# Mutating a nanobody against ParE

The target was the plasmid stabilization system protein ParE from Sphingomonas, possibly a single domain of it. The binding site spanned a helical surface and a neighboring strand.

Target sequence: MADLRWANLALADLDAIVRHHQASDPALGVELVERIVAAGAFLAQLPEAGPLTIRGRRKWRVPKTPYLLFYRVAPDHIRVLRVLHGARDLAGRQ

Starting nanobody: QVQLQESGGGLVQAGGSLRLSCAASGNSFSLFFMGWYRQAPGKEREFVAAITGGRTTAYADSVKGRFTISRDNAKNTVYLQMNSLKPEDTAVYYCASLARLYWGQGTQVTVSS

This is the structural model for those sequences.
Amino acid sequence: MADLRWANLALADLDAIVRHHQASDPALGVELVERIVAAGAFLAQLPEAGPLTIRGRRKWRVPKTPYLLFYRVAPDHIRVLRVLHGARDLAGRQ
Amino acid sequence: QVQLQESGGGLVQAGGSLRLSCAASGNSFSLFFMGWYRQAPGKEREFVAAITGGRTTAYADSVKGRFTISRDNAKNTVYLQMNSLKPEDTAVYYCASLARLYWGQGTQVTVSS
Repeated sequence: MADLRWANLALADLDAIVRHHQASDPALGVELVERIVAAGAFLAQLPEAGPLTIRGRRKWRVPKTPYLLFYRVAPDHIRVLRVLHGARDLAGRQ
Repeated sequence: QVQLQESGGGLVQAGGSLRLSCAASGNSFSLFFMGWYRQAPGKEREFVAAITGGRTTAYADSVKGRFTISRDNAKNTVYLQMNSLKPEDTAVYYCASLARLYWGQGTQVTVSS
């Protein structure tokens, strides 16, 4: 089983999700983060599940959310690099 | 790995206050996103409050304005200040690391009428 690690930008992406929902539906913001973290934990158990992209990153759609995880596989861990809304994935398709 | 130890629970009259503490140990990413959940008898565990390393906070509607989450990074401790307590706040309160989906053992809060 690989360890699950989060880059600083990915943690900031999670913070932004919470902030975005803070006024309207704060429980939803937290639920989204919980689903995103659960998806990361799943990928730590099956690191190559996400398809490769051009830059050696892998991507994964978080179930029941509009978010994509972008991550990298190392011998003993995965590192989530970004958590981006699907509409913002244009750079990751390159 | 993460370890979480809650304290500060107890019996309090309605309208009263309690402050819960969560002593945490773990690396910086495990402790980045911390929160409190609660579970009353016969009910599912529910979200109460969360705080990020950037100090963004979120609260369930049922506690907003009455509860305040905060953190002291020097002590690796997260707090829940609970004011204007009501009998429906009676529950076991769990500290959580959301970055690891891990919860502590819980501390009982009982609010009498």

Numbering runs sequentially along each chain, not by an antibody scheme. All structures and binding effects here were computed, and none was measured. Each trial modified the current lead, initially the starting nanobody.

## Trial 1: Phe33 to Trp

The binder's Phe33, in CDR1, rested against ParE's Val18 and Val33. Tryptophan underperformed badly in silico. No reliable complex emerged, possibly because the larger ring could not fit this hydrophobic patch.

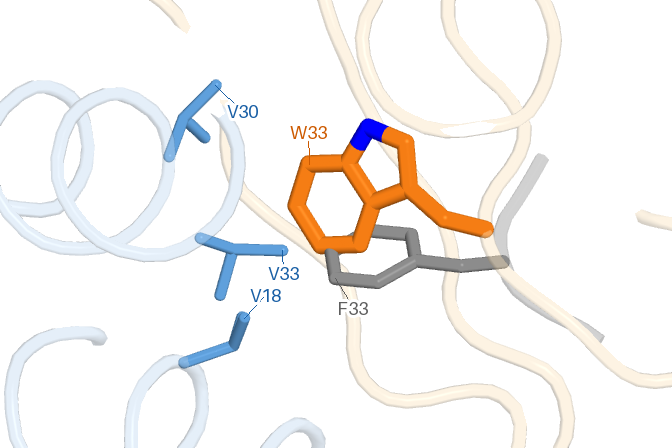
Phe33 (gray) to Trp (orange), with ParE's Val18, Val30 and Val33 (blue). Dashes in these pictures mark polar contacts in a single prediction; the description keeps to bonds found in a majority of the models.

## Trial 2: Phe32 to Gly

Phe32, also in CDR1, touched ParE's Leu11. The calculation disfavored glycine. It made no lasting contact, suggesting that covering Leu11 mattered.

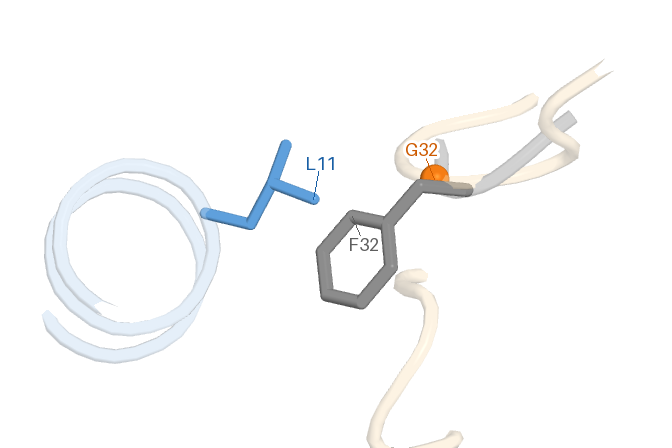
Phe32 to Gly, with ParE's Leu11.

## Trial 3: Phe29 to Leu, Phe33 to Tyr, Arg100 to Pro

In CDR1, Phe29 met ParE's Leu4 and Trp6, and Phe33 its Val18 and Val33; CDR3's Arg100 had no stable partner. The variant came out far behind in the prediction. It could not be placed reliably, and no single mutation could be blamed.

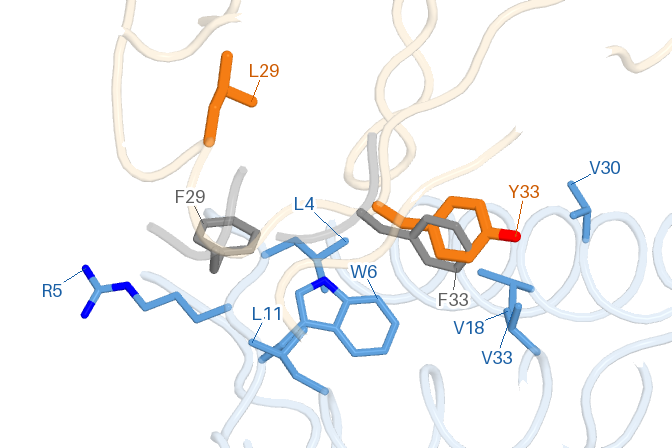
Phe33 to Tyr and Phe29 to Leu, with ParE's Leu4, Trp6, Val18 and Val33.

## Trial 4: Leu101 to Gln

Leu101, in CDR3, lay against ParE's Val37. Glutamine left the prediction essentially unchanged and was not kept. It only grazed ParE's Ala38, so the leucine contact seemed dispensable here.

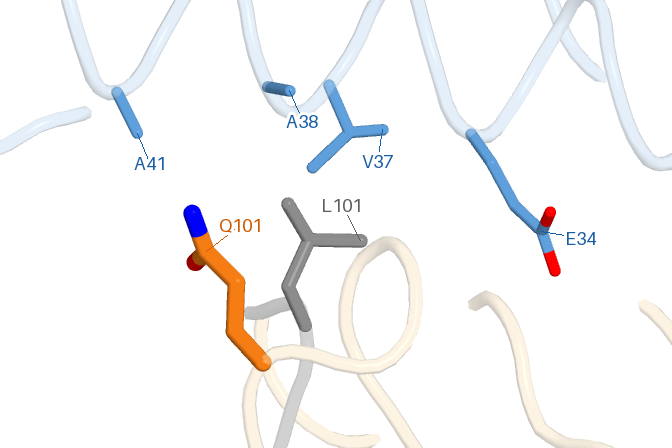
Leu101 to Gln, with ParE's Val37 and Ala38.

## Trial 5: Tyr59 to Gly

CDR2's Tyr59 just brushed ParE's Pro26. The calculation had no preference, and tyrosine stayed. Glycine retained that faint contact, suggesting the ring added little.

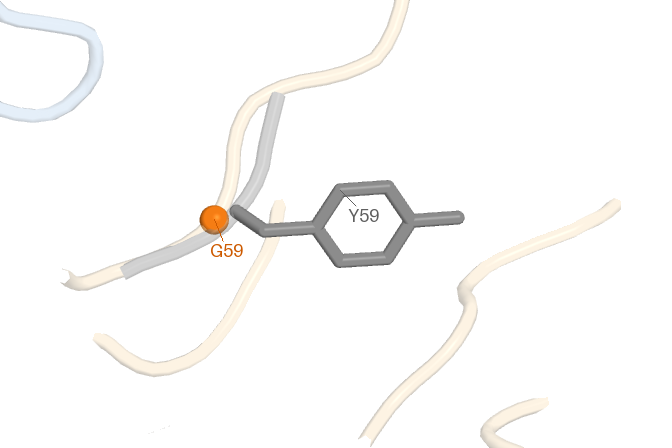
Tyr59 to Gly, with no target residue near enough to draw.

## Trial 6: Thr57 to Gln

The backbone of CDR2's Thr57 hydrogen-bonded to ParE's Gln22. Glutamine performed similarly in silico and was set aside. The bond persisted, presumably because it needed no particular side chain.

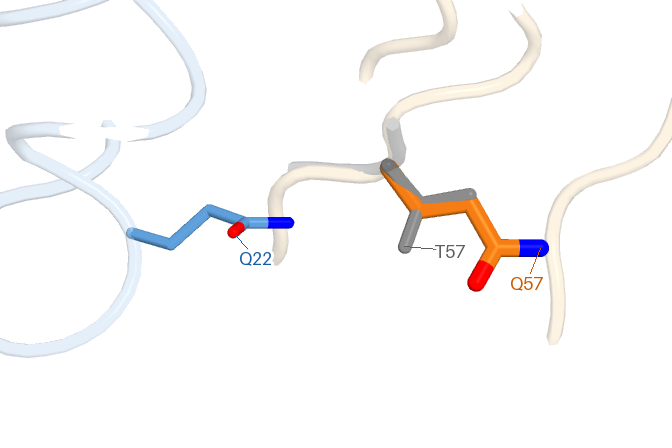
Thr57 to Gln, with ParE's Gln22.

## Trial 7: Gly54 to Leu

Gly54, in CDR2, had no consistent contact with ParE. Leucine came out ahead in the prediction and entered the current lead. It leaned on ParE's Asp15, while framework Phe47 gained contact with ParE's Pro26. A side chain here probably enlarged the interface.

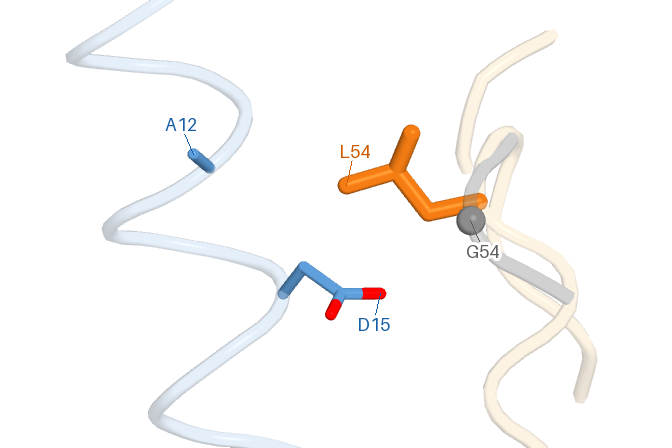
Gly54 to Leu, with ParE's Ala12 and Asp15.

## Trial 8: Leu54 to Lys

Leu54 sat against ParE's Asp15. Lysine came out about level in the prediction, so leucine stayed. Lysine touched Asp15 without a salt bridge, suggesting that contact mattered more than charge.

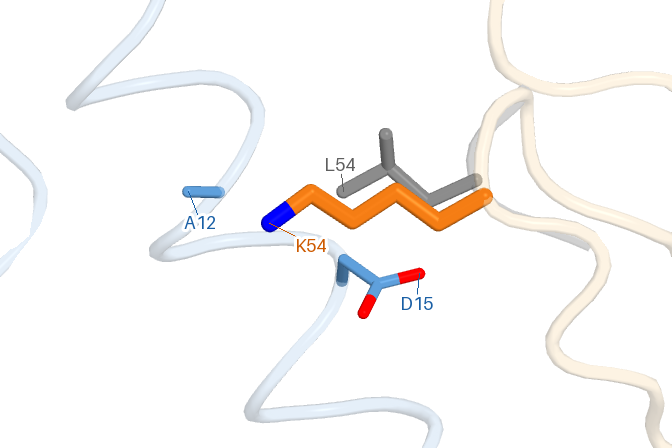
Leu54 to Lys, with ParE's Ala12 and Asp15.

## Trial 9: Leu98 to Tyr

CDR3's Leu98 lacked a stable target contact. The tyrosine variant outperformed the current lead in silico and replaced it. Tyr98 reached ParE's Leu4, Trp6 and Val37 and hydrogen-bonded to Trp6, plausibly helping by spanning strand and helix. The binder's Ala99 gained ParE's Val37, while Phe47 lost its Pro26 contact.

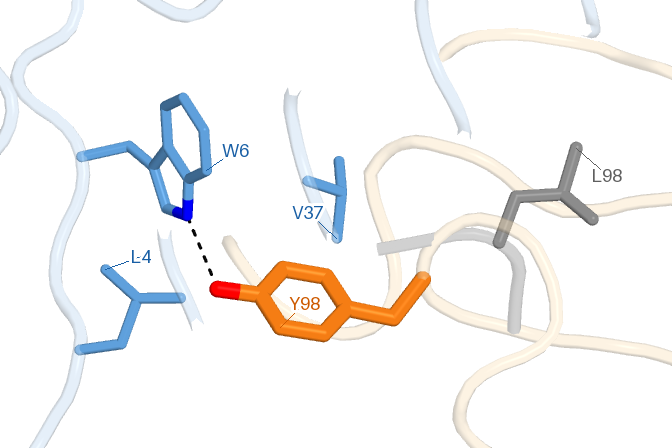
Leu98 to Tyr, with ParE's Leu4, Trp6 and Val37, the old binder overlaid on the new pose.

## Trial 10: Phe29 to Asp, Tyr98 to Leu, Arg100 to Ser

In the current lead, Phe29 touched ParE's Trp6, Tyr98 held the contacts just described, and Arg100 formed a salt bridge with ParE's Glu34. The calculation favored the combination, and all three mutations were carried forward.

Asp29 formed a salt bridge with ParE's Arg5 and a hydrogen bond to its Trp6 backbone. The binder's Asn27 also met Arg5, and its Ala99 backbone bonded to Trp6. Leu98 and Ser100 only skimmed the target. Polar pairing along the strand may have outweighed the lost contacts, though no mutation was isolated.

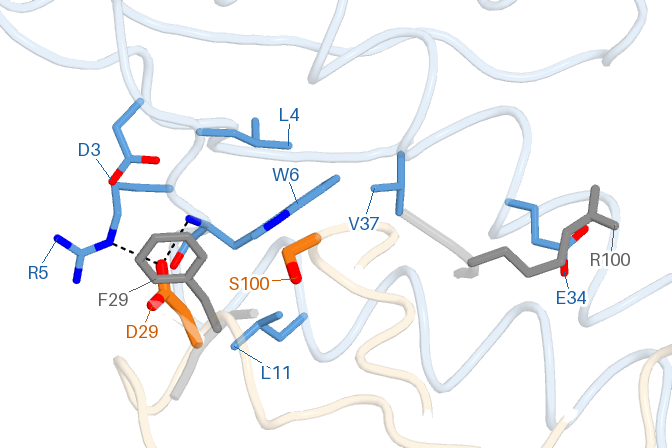
Phe29 to Asp and Arg100 to Ser, with ParE's Arg5, Trp6 and Glu34.

## Trial 11: Phe32 to Pro, Ser100 to Glu, Leu101 to Ala

Phe32 now covered ParE's Leu11 and Asp15, Ser100 grazed its Val37, and Leu101 met its Glu34, Val37 and Ala38. The calculation strongly disfavored this variant. Pro32 touched ParE's Trp6 and Leu11, but Glu100 and Ala101 found no steady partners, and Asp29's salt bridge disappeared. These losses probably added up.

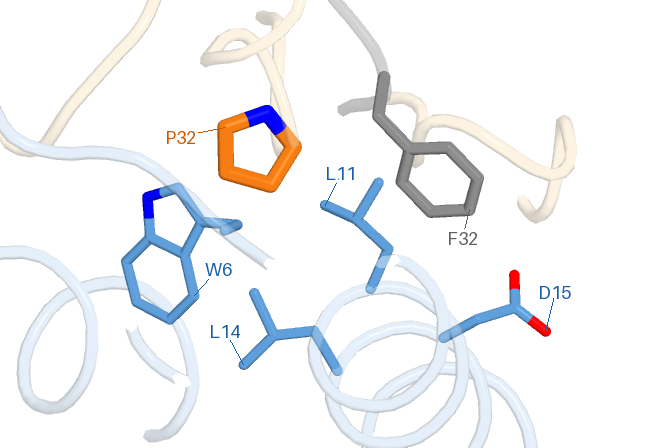
Phe32 to Pro, with ParE's Trp6, Leu11 and Asp15.

## Trial 12: Ser100 to Thr

Ser100 lightly touched ParE's Val37. Threonine was expected to bind about equally and was not adopted. Its contact was just as marginal, so the extra methyl group apparently added nothing.

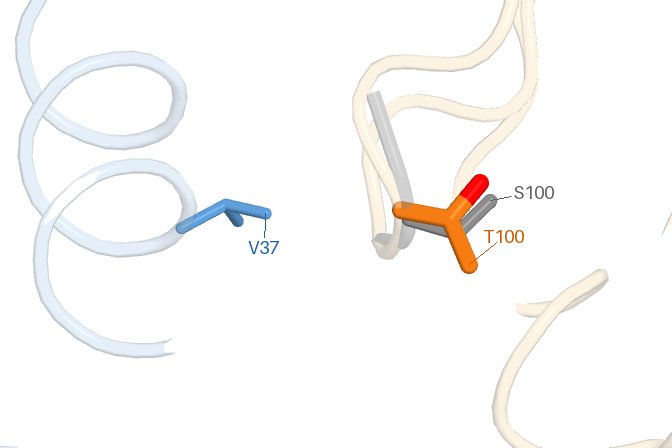
Ser100 to Thr, with ParE's Val37.

## Trial 13: Phe32 to Met

Phe32 lay across ParE's Leu11 and Asp15. The methionine variant was expected to be a weaker binder. Met32 kept only Leu11, although neighboring Phe33 gained ParE's Leu14. A flexible chain may have covered this surface less well than a flat ring.

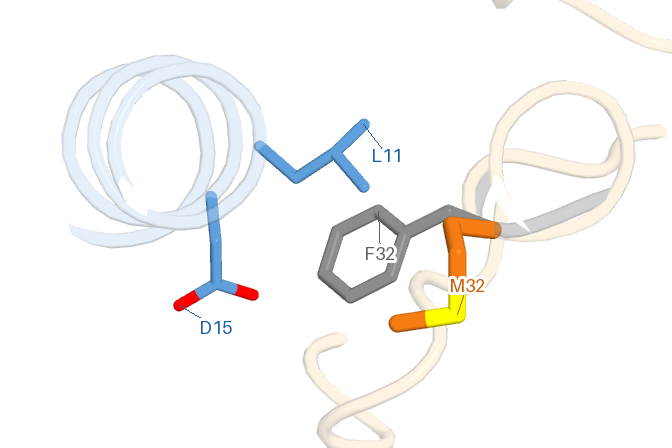
Phe32 to Met, with ParE's Leu11 and Asp15.

## Trial 14: Phe32 to Tyr, Thr56 to Ser, Leu98 to Asp

Phe32 contacted ParE's Leu11 and Asp15. CDR2's Thr56 hydrogen-bonded to that aspartate and touched ParE's Val18 and Arg19, while Leu98 skimmed its Val30, Glu34 and Val37. The combination underperformed severely in silico.

Tyr32 bonded to the target backbone, and Ser56 kept its hydrogen bond but lost its packing. Asp29's salt bridge also vanished. Those losses, or placing Asp98 near ParE's acidic Glu34, could have contributed.

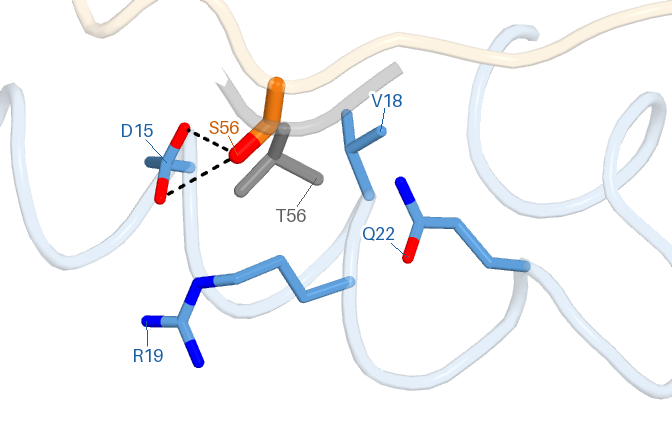
Thr56 to Ser, with ParE's Asp15, Val18 and Arg19.

## Trial 15: Thr52 to Glu, Leu54 to Phe, Thr57 to Tyr

In CDR2, Thr52 hydrogen-bonded to ParE's Asp15, Leu54 rested against it, and Thr57's backbone bonded to ParE's Gln22. The variant fell far behind in the prediction. No dependable complex was available to inspect, but repulsion between Glu52 and Asp15 was one possible cause.

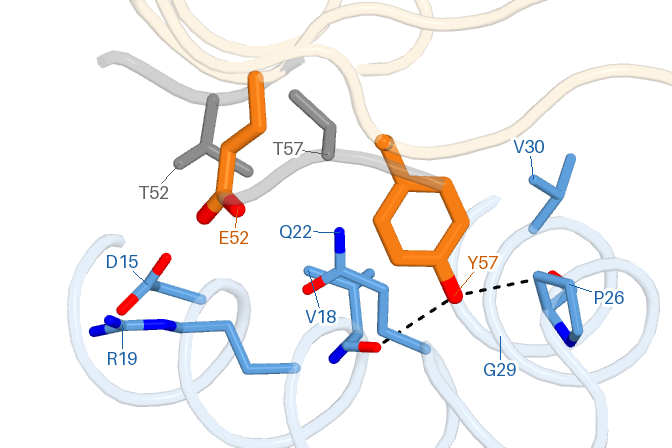
Thr57 to Tyr and Thr52 to Glu, with ParE's Asp15 and Gln22.

## Trial 16: Leu54 to Tyr

Leu54's partner was still ParE's Asp15. Tyrosine roughly matched it in silico and was not kept. The ring touched both Asp15 and ParE's Ala12, without evident benefit from the added surface.

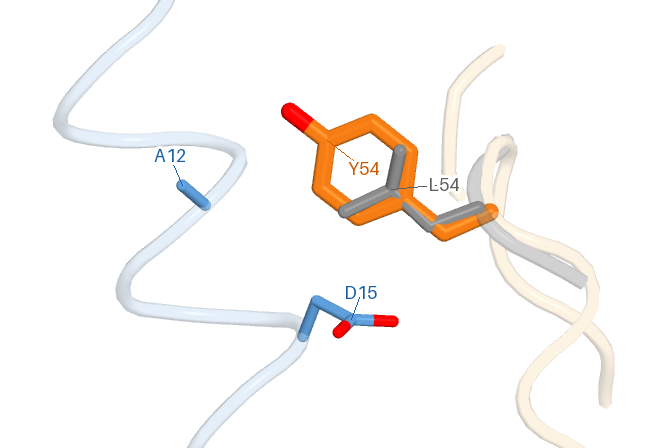
Leu54 to Tyr, with ParE's Ala12 and Asp15.

## Trial 17: Thr52 to Leu, Thr56 to Ile, Leu101 to Gln

Both threonines hydrogen-bonded to ParE's Asp15, and Leu101 lay along its Glu34, Val37 and Ala38. The calculation heavily disfavored the variant and gave no trustworthy placement. Since Gln101 alone had been neutral in an earlier lead, removing the two hydroxyls was the likelier cause.

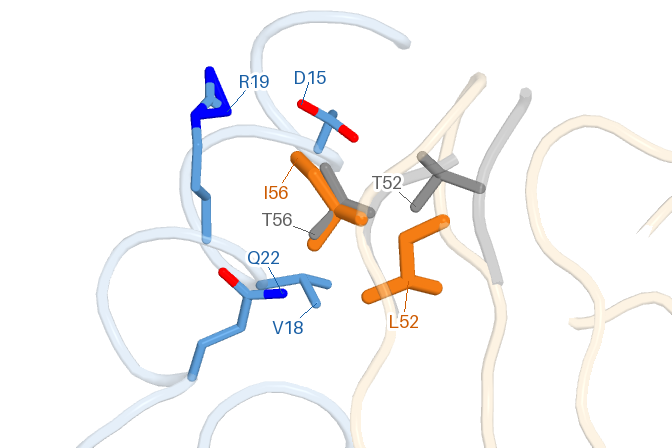
Thr56 to Ile and Thr52 to Leu, overlaid on the earlier pose, with ParE's Asp15, Val18 and Arg19.

## Trial 18: Asp29 to Tyr

Asp29 paired with ParE's Arg5 and Trp6 backbone. Tyrosine came out behind in the prediction. It hydrogen-bonded to ParE's Asp3 and touched its Arg5, Trp6 and Leu11, which apparently did not repay the lost salt bridge and backbone bond.

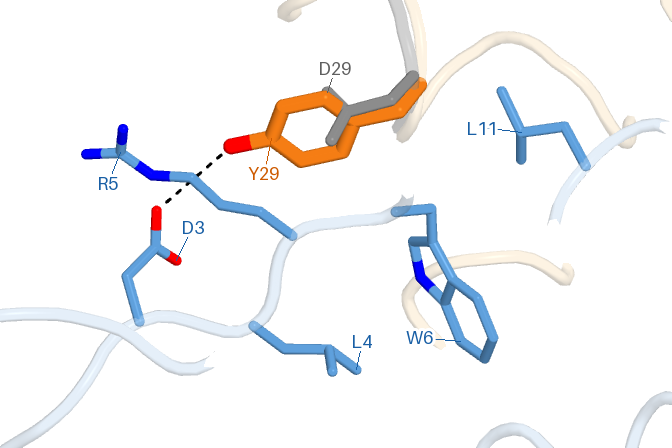
Asp29 to Tyr, with ParE's Asp3, Arg5 and Trp6.

## Trial 19: Leu54 to Gln

Leu54 adjoined ParE's Asp15. Glutamine made little difference to the calculation, and leucine stayed. The contact survived, again suggesting that varied side chains could serve here.

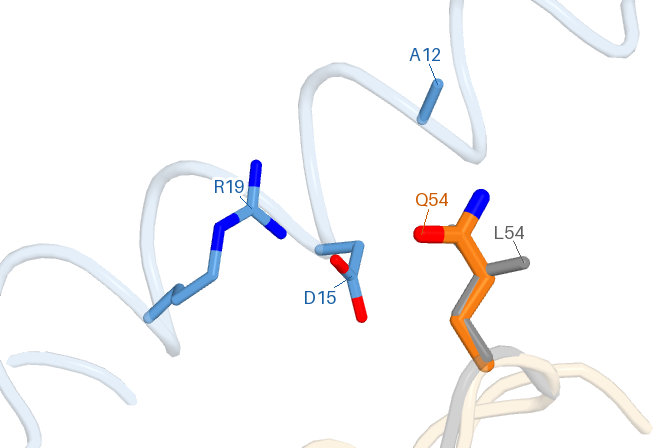
Leu54 to Gln, with ParE's Ala12, Asp15 and Arg19.

## What ParE wants from a binder

The best design came from trial 10 and far outperformed the start in silico, with a confidently modelled interface. Its net mutations were Phe29 to Asp, Gly54 to Leu and Arg100 to Ser.

Final nanobody: QVQLQESGGGLVQAGGSLRLSCAASGNSDSLFFMGWYRQAPGKEREFVAAITGLRTTAYADSVKGRFTISRDNAKNTVYLQMNSLKPEDTAVYYCASLASLYWGQGTQVTVSS

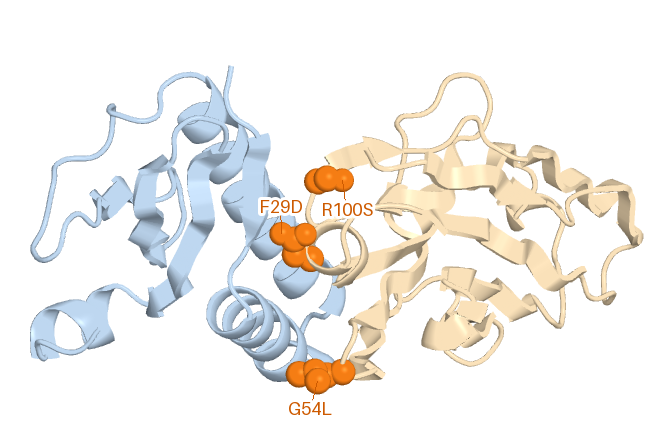
The final complex, with ParE pale blue, the binder pale orange and side chains differing from the start as orange spheres.

The predictions favored aspartate at binder position 29, facing ParE's Arg5 and Trp6, and phenylalanines at 32 and 33, covering its Leu11, Val18 and Val33. Favored designs kept the small hydroxyl donors Thr52 and Thr56 beside ParE's Asp15. Position 54 benefited from a side chain, with leucine, lysine, tyrosine and glutamine serving similarly. Framework Tyr37 and Phe47 also contacted the target but were never varied, while 57, 59, 100 and 101 tolerated the single mutations tried.

The calculations argued against tryptophan at 33, glycine or methionine at 32, and tyrosine at 29. With less certainty, because the mutations came in groups, they also discouraged removing the hydroxyls at 52 and 56 or placing acidic side chains near ParE's Asp15 and Glu34.